Scientist: A histidine sits on a helix of our target, a polyketide cyclase from Branchiibius, between a small hydrophobic patch and a run of aspartates. The binder is a nanobody, numbered sequentially along its chain.

The target sequence is MRRQVAVRGDAPLEVAWHRYVDLDAWPDWSPQIRGVLCDQRTLAPGLRGTVQGLLGVGVPFEVLSVDTAARQWVWRASLLGSAVEMTHLLRTDGDQTVATLIAEGPAIVVLPYLPLATVALGRLTRA

The starting nanobody is DVQLVESGGGLVQPGGSLRLSCAASESISNIIMLAWYRQGPGEQRELVAVIFPGGNTYYADSVKGRFTISRDNAKNMVYLLMSNLRPEDTAVYYCNRGLWSPWGQGTQVTVSS

Computed backbone of the complex, before any changes:
Amino acid sequence: MRRQVAVRGDAPLEVAWHRYVDLDAWPDWSPQIRGVLCDQRTLAPGLRGTVQGLLGVGVPFEVLSVDTAARQWVWRASLLGSAVEMTHLLRTDGDQTVATLIAEGPAIVVLPYLPLATVALGRLTRA
Amino acid sequence: DVQLVESGGGLVQPGGSLRLSCAASESISNIIMLAWYRQGPGEQRELVAVIFPGGNTYYADSVKGRFTISRDNAKNMVYLLMSNLRPEDTAVYYCNRGLWSPWGQGTQVTVSS
């Protein structure tokens, strides 16, 4: 299953981008994330770690690509024993920033994730 | 975890200058970005300036050319140098790592003759 959501907000694009890049900031804008266990604290291709979710749930992940010029990055997470691939894009639209998420994986994982991602992207793009 | 304490506010005449300070409780050399926000009477909090780890900066259009954000990692300080102040700059100013971190008490800046 492949689904897409897009959220717009008033944050400058570079501010929203740095919220993705800084793994220590992920709990600040993503309410389902308590922290990130990772040897590096800055987003990079090949980076592996574990997202600490709610109720002590650990979600292993790998960053597949980071394209700073295109403001795009791709990662894969293992949720409910299944891999979900997530593509993030940022673009400007007038004075606003649009954050797009494309999620690909089993429907049982993707469909419940979309509302949570929408809330998180709303926070990511807030000035 | 990191506490940020704002200071340096006060009463200043239009056209005047003021430097705000933001003291961090821990080393800020590892902080990716730091921001100044302000909230005027009856207004929503707005982003004023950002300093990124590489030294790049962002300024809101309303303050561009008049305000300068800087950091001193040795002193764990972030500064906002405000020049050519206008009555519209009257607000409580806040320093924050990101919108969702706890907010401090802020520092009041009043621009009035």
């Amino acid at each position: 299953m492949r689904r897409q959501v897009a959220v717009r907000g008033d944050a400058p694009l570079e501010v929203a981008w740095h919220r993705y890049v800084d793994l220590d900031a992920w709990p600040d804008w993503s309410p389902q994330i308590r922290g990130v266990l990772c040897d590096q604290r800055t987003l990079a291709p090949g980076l592996r770690g574990t997202v600490q979710g709610l109720l002590g749930v650990g979600v292993p992940f790998e960053v597949l690509s980071v394209d700073t010029a295109a403001r795009q990055w791709v990662w894969r997470a293992s949720l409910l024993g299944s891999a979900v691939e997530m593509t993030h894009l940022l673009r400007t639209d007038g004075d606003q920033t649009v954050a797009t998420l494309i999620a690909e994986g089993p429907a049982i994982v993707v469909l419940p994730y979309l509302p949570l991602a929408t809330v998180a992207l709303g926070r990511l793009t807030r000035a | 975890d990191v506490q940020l304490v704002e200071s340096g506010g006060g009463l200043v005449q239009p056209g005047g200058s003021l430097r705000l300070s933001c003291a961090a409780s821990e080393s800020i050399s590892n902080i990716i970005m730091l921001a100044w926000y302000r909230q005027g009477p009856g207004e929503q909090r707005e982003l004023v300036a950002v300093i990124f780890p590489g030294g790049n900066t962002y300024y809101a259009d309303s303050v561009k050319g008049r305000f300068t954000i800087s950091r001193d990692n040795a002193k764990n300080m972030v500064y906002l140098l405000m020049s050519n102040l206008r009555p519209e700059d009257t607000a409580v100013y806040y320093c924050n790592r990101g919108l969702w971190s706890p907010w401090g008490q802020g520092t009041q800046v009043t621009v009035s003759s």

How do they meet?

Colleague: That histidine, H18, lies against the binder's F52 and P53. The binder's M33, V50 and F52 cover target V15, its L47 and Y58 meet target P12, and its Y37, L99 and W100 reach the target's C-terminal end. All structures and outcomes here are computed, not measured, so real binding may differ.

Scientist: What does F52->M do in CDR2?

Colleague: Predicted binding is greatly reduced. The phenylalanine rests against target E14, V15 and H18, and with methionine the nanobody cannot be placed reliably. A flexible chain probably cannot replace that flat hydrophobic face.

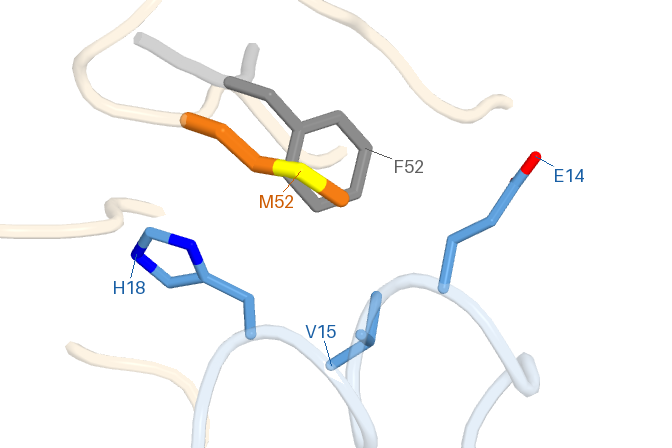
F52->M beside target E14, V15 and H18, with the old side chain gray, the new one orange and target residues blue. Each close-up shows one of several predicted models, with close polar atoms joined by dashes; the text counts only contacts that most of the models share.

Scientist: And next door, P53->S?

Colleague: That is expected to be a much weaker binder. Proline touches target H18, whereas serine finds no lasting partner, and the binder's Y37 also leaves target A127.

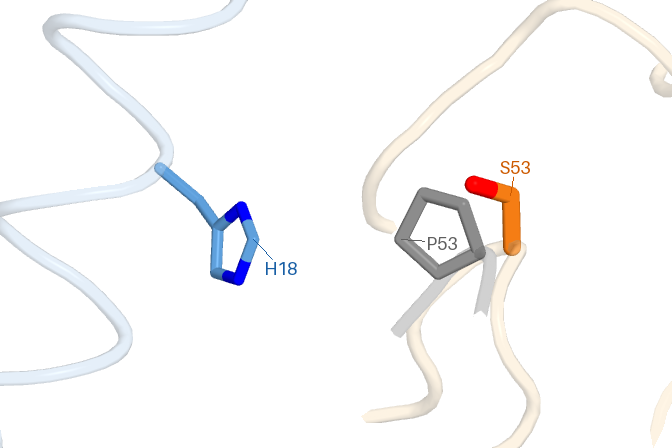
P53->S with target H18.

Scientist: What about W100->E in CDR3?

Colleague: It sharply reduces predicted binding. Tryptophan spans target D28, W29, R123 and R126 and hydrogen-bonds to the R123 backbone. Glutamate reaches only R123, forming a salt bridge. Even with new contacts elsewhere, that seems a poor exchange.

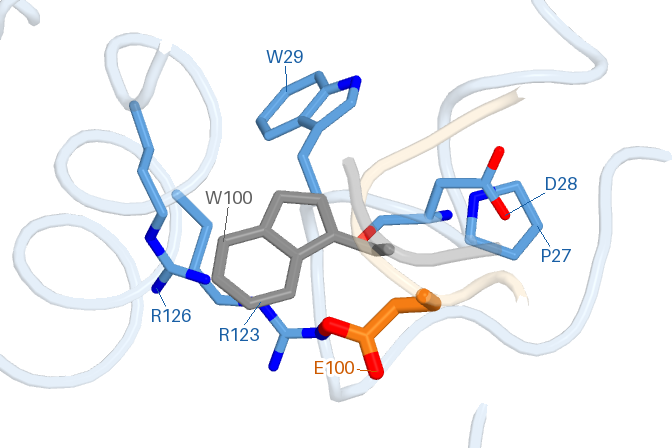
W100->E with target P27, D28, W29, R123 and R126.

Scientist: Suppose F52->N comes with R97->Y in CDR3.

Colleague: Predicted binding falls steeply, and no dependable arrangement emerges. The ring over target V15 and H18 is gone, as is an arginine grazing target D22 and D24. This step cannot separate their effects.

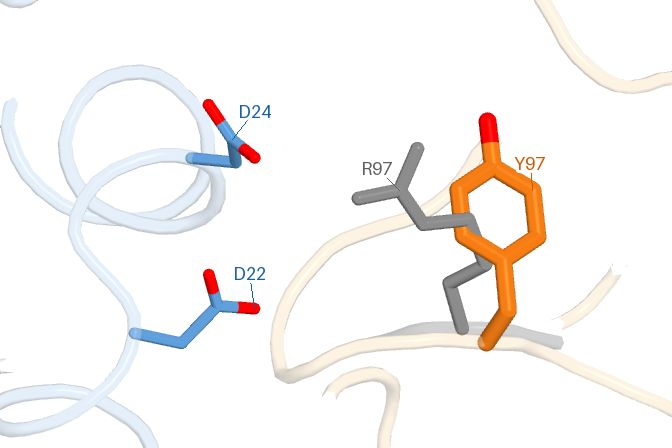
R97->Y laid onto the earlier pose, near target D22 and D24.

Scientist: How about Y58->R with L99->G?

Colleague: The pair is expected to make a weaker binder. Arginine gives up tyrosine's contact with target P12, while glycine loses leucine's hold on target R126 and A127 and only brushes R19. New hydrogen bonds from the binder's Y37 and G98 apparently do not compensate.

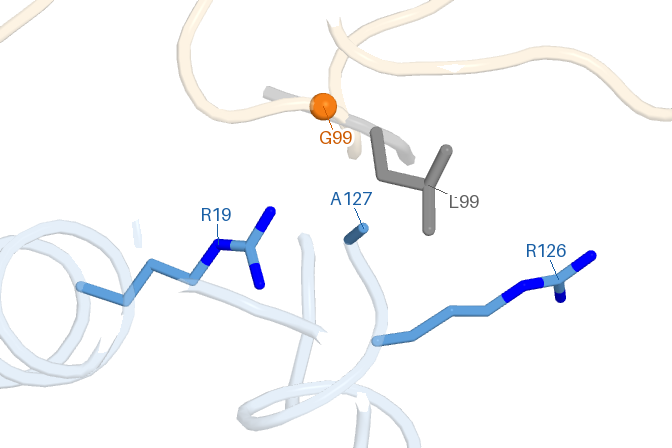
L99->G with target R19, R126 and A127.

Scientist: And F52->H together with Y58->N?

Colleague: Predicted binding is far lower. Smaller polar groups replace the rings against target P12, E14, V15 and H18, and the complex is too uncertain to assign new contacts.

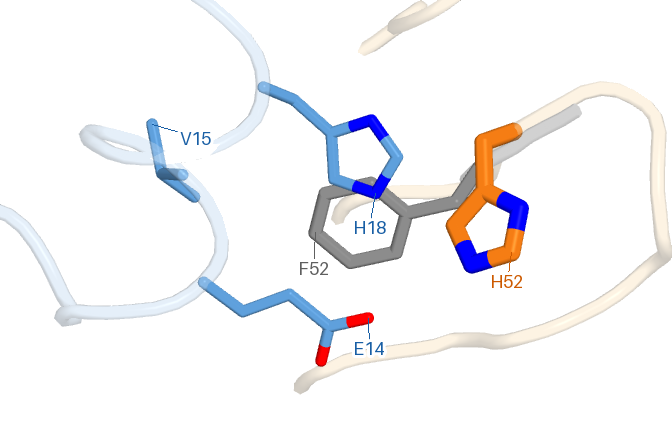
F52->H laid onto the earlier pose, by target E14, V15 and H18.

Scientist: What if V50->L accompanies F52->L?

Colleague: A much weaker binder is expected, with no trustworthy placement. Both original residues touch target V15 and both replacements are hydrophobic, so shape may matter as well.

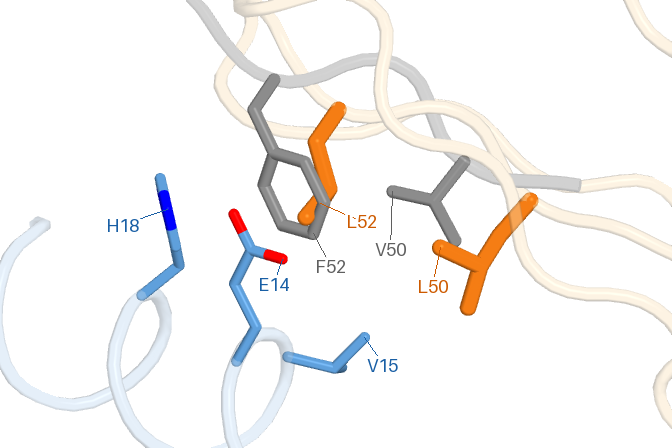
V50->L and F52->L with target E14, V15 and H18.

Scientist: What does R97->Y do alone?

Colleague: It greatly reduces predicted binding and leaves the docking uncertain. Although arginine only skims target D22 and D24, its positive charge may suit that acidic patch.

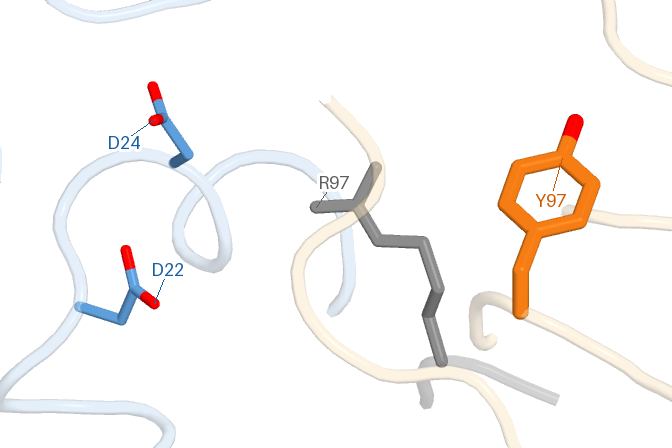
R97->Y with target D22 and D24.

Scientist: And L34->V in CDR1?

Colleague: Predicted binding is improved, making this the reference, the design that further changes build on. Neither side chain consistently touches the target, so the effect is presumably indirect. The binder's G98 backbone gains a hydrogen bond to target R19, its L99 trades target R126 for A25 and D28, and its W100 leaves target D28 and W29.

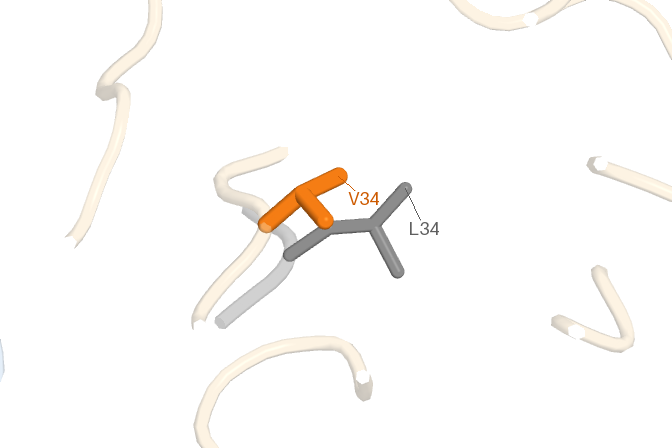
L34->V, with no target residue near enough to draw.

Scientist: From there, what about F52->R?

Colleague: Expect a far weaker binder. Arginine could in principle pair with target E14, but it replaces the ring covering V15 and H18, and no reliable complex results.

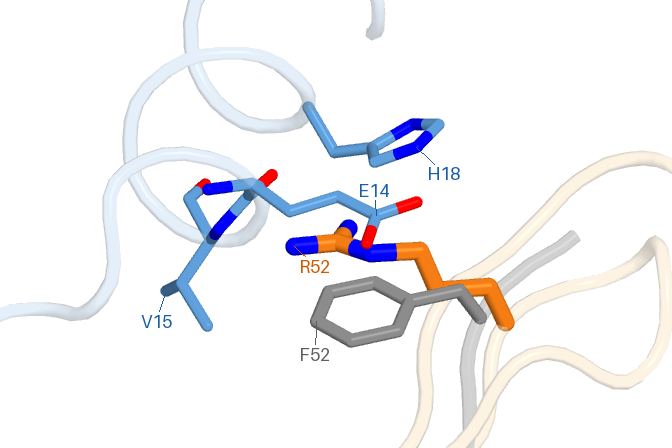
F52->R laid onto the earlier pose, by target E14, V15 and H18.

Scientist: And F52->L plus R97->T?

Colleague: Predicted binding drops heavily, with the placement unresolved. Besides removing the ring, this step takes away the salt bridge that R97 makes with target D22 in the reference.

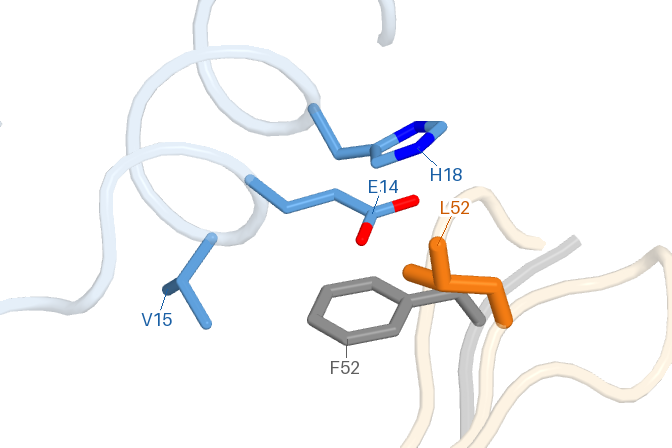
F52->L laid onto the earlier pose, by target E14, V15 and H18.

Scientist: What happens with W100->R and S101->G?

Colleague: This is expected to be a stronger binder, and both changes carry forward. Tryptophan lay against target R123 and R126; arginine meets R126 and A127 and hydrogen-bonds to the A127 backbone, despite the like charge on R126. Glycine, like serine, just grazes target D28. It may help the loop adjust, but neither change is isolated.

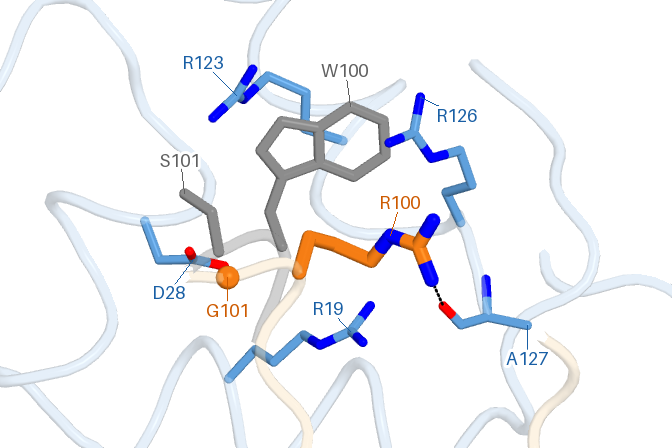
W100->R and S101->G with target R19, D28, R123, R126 and A127.

Scientist: How do I32->P and M33->E fare in CDR1?

Colleague: Predicted binding is much reduced. Proline loses isoleucine's faint contact with target D22, and glutamate swaps methionine's contacts with target V15 and H18 for a salt bridge to R19. The nanobody shifts, and its V50 leaves target V15. Losing hydrophobic cover may outweigh the new charge pair.

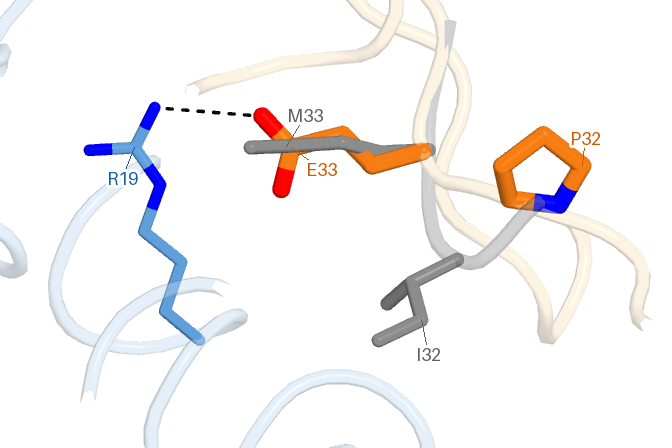
I32->P and M33->E near target R19, with the old binder laid onto the new pose.

Scientist: And I32->P with P53->R?

Colleague: Together they improve predicted binding and become the reference. Where isoleucine only grazed target D22, proline nestles against D22, D24 and A25, its backbone hydrogen-bonding to H18. Position 53 leaves target H18 for salt bridges with D22 and D24, a natural charge match. The nanobody moves, giving up some contacts, such as V50 on target V15, while its L99 gains target W29 and a backbone hydrogen bond to R123.

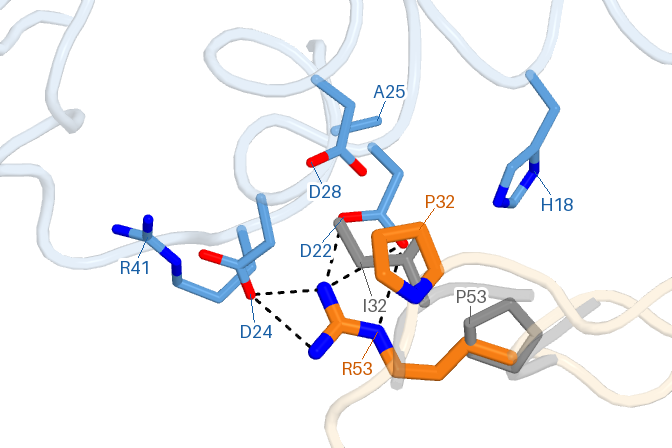
I32->P and P53->R near target H18, D22, D24 and A25, with the old binder laid onto the new pose.

Scientist: What does R53->N then do?

Colleague: It reduces predicted binding. Asparagine holds no target residue, so the salt bridges vanish. The pose changes too, and the binder's P32 loses its hydrogen bond and its contacts with target D24 and A25. Arginine thus seems to help seat the proline.

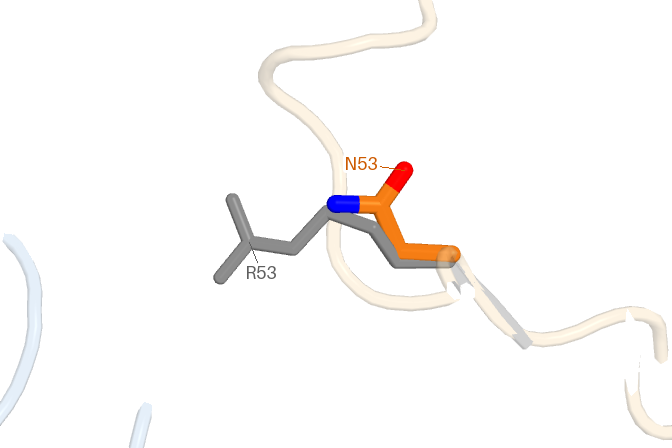
R53->N, with the old binder laid onto the new pose and no target residue near enough to draw.

Scientist: What about M33->V with Y58->F?

Colleague: A much weaker binder is predicted. Phenylalanine keeps target P12 and E14 and adds V15, but valine leaves V15 and scarcely reaches H18, and the binder's P32 loses its hydrogen bond. The shorter side chain at 33 is a plausible cause, though not isolated.

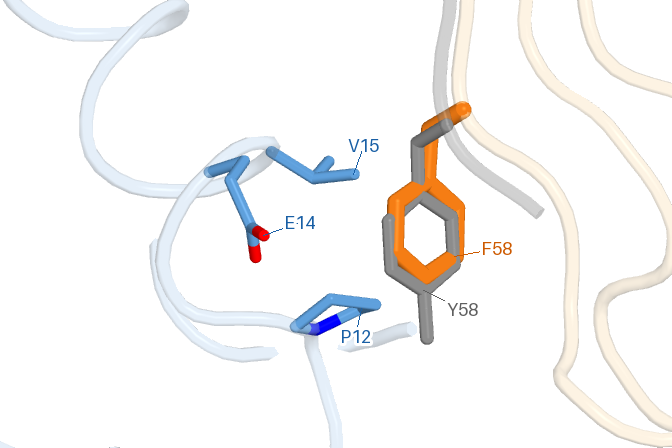
Y58->F with target P12, E14 and V15.

Scientist: And P32->K with Y58->H?

Colleague: Predicted binding is greatly reduced. Proline fitted against target D22, D24 and A25, and tyrosine against P12 and E14. The variant has no reliable placement, so contacts cannot say which loss matters more.

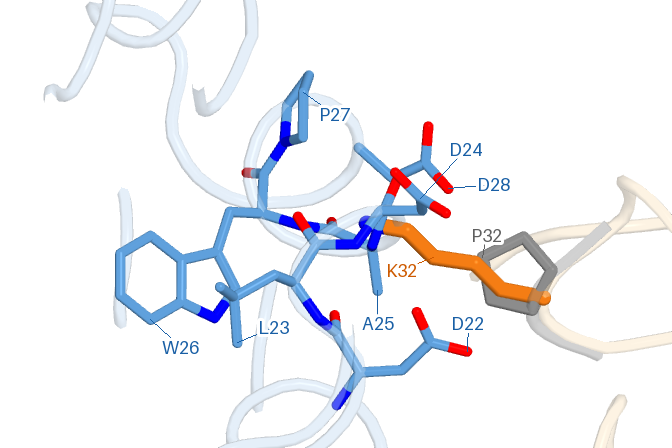
P32->K laid onto the earlier pose, beside target residues D22 through D28.

Scientist: Which design comes out best, and what does this target want?

Colleague: The one carrying I32->P, L34->V, P53->R, W100->R and S101->G, which is expected to be a far stronger binder than the start.

Its sequence is DVQLVESGGGLVQPGGSLRLSCAASESISNIPMVAWYRQGPGEQRELVAVIFRGGNTYYADSVKGRFTISRDNAKNMVYLLMSNLRPEDTAVYYCNRGLRGPWGQGTQVTVSS

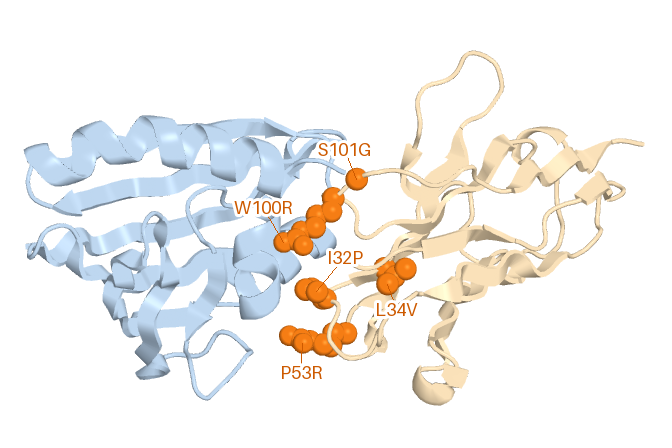
The final complex, with the target pale blue, the binder pale orange and side chains that differ from the start as orange spheres.

Colleague: The predictions favor hydrophobic cover for target V15 and H18, from a phenylalanine at binder position 52 and a long methionine at 33, with the binder's L47 and Y58 over target P12. They favor positive charge facing the aspartates: the binder's R53 pairs with target D22 and D24, beside the compact P32, while its R97 and R100 end up paired with target D28. The binder's L99 lies among target R19, D28, W29, R123 and R126, its Y37 holds target A127, and its V34 appears to help indirectly.

They disfavor replacing the binder's F52, small polar residues at 53, tyrosine at 97 and glutamate at 100. Changes at 33 and 58 also fare poorly, though only seen in pairs. A new salt bridge is no assurance of better predicted binding when it costs broad nonpolar contact.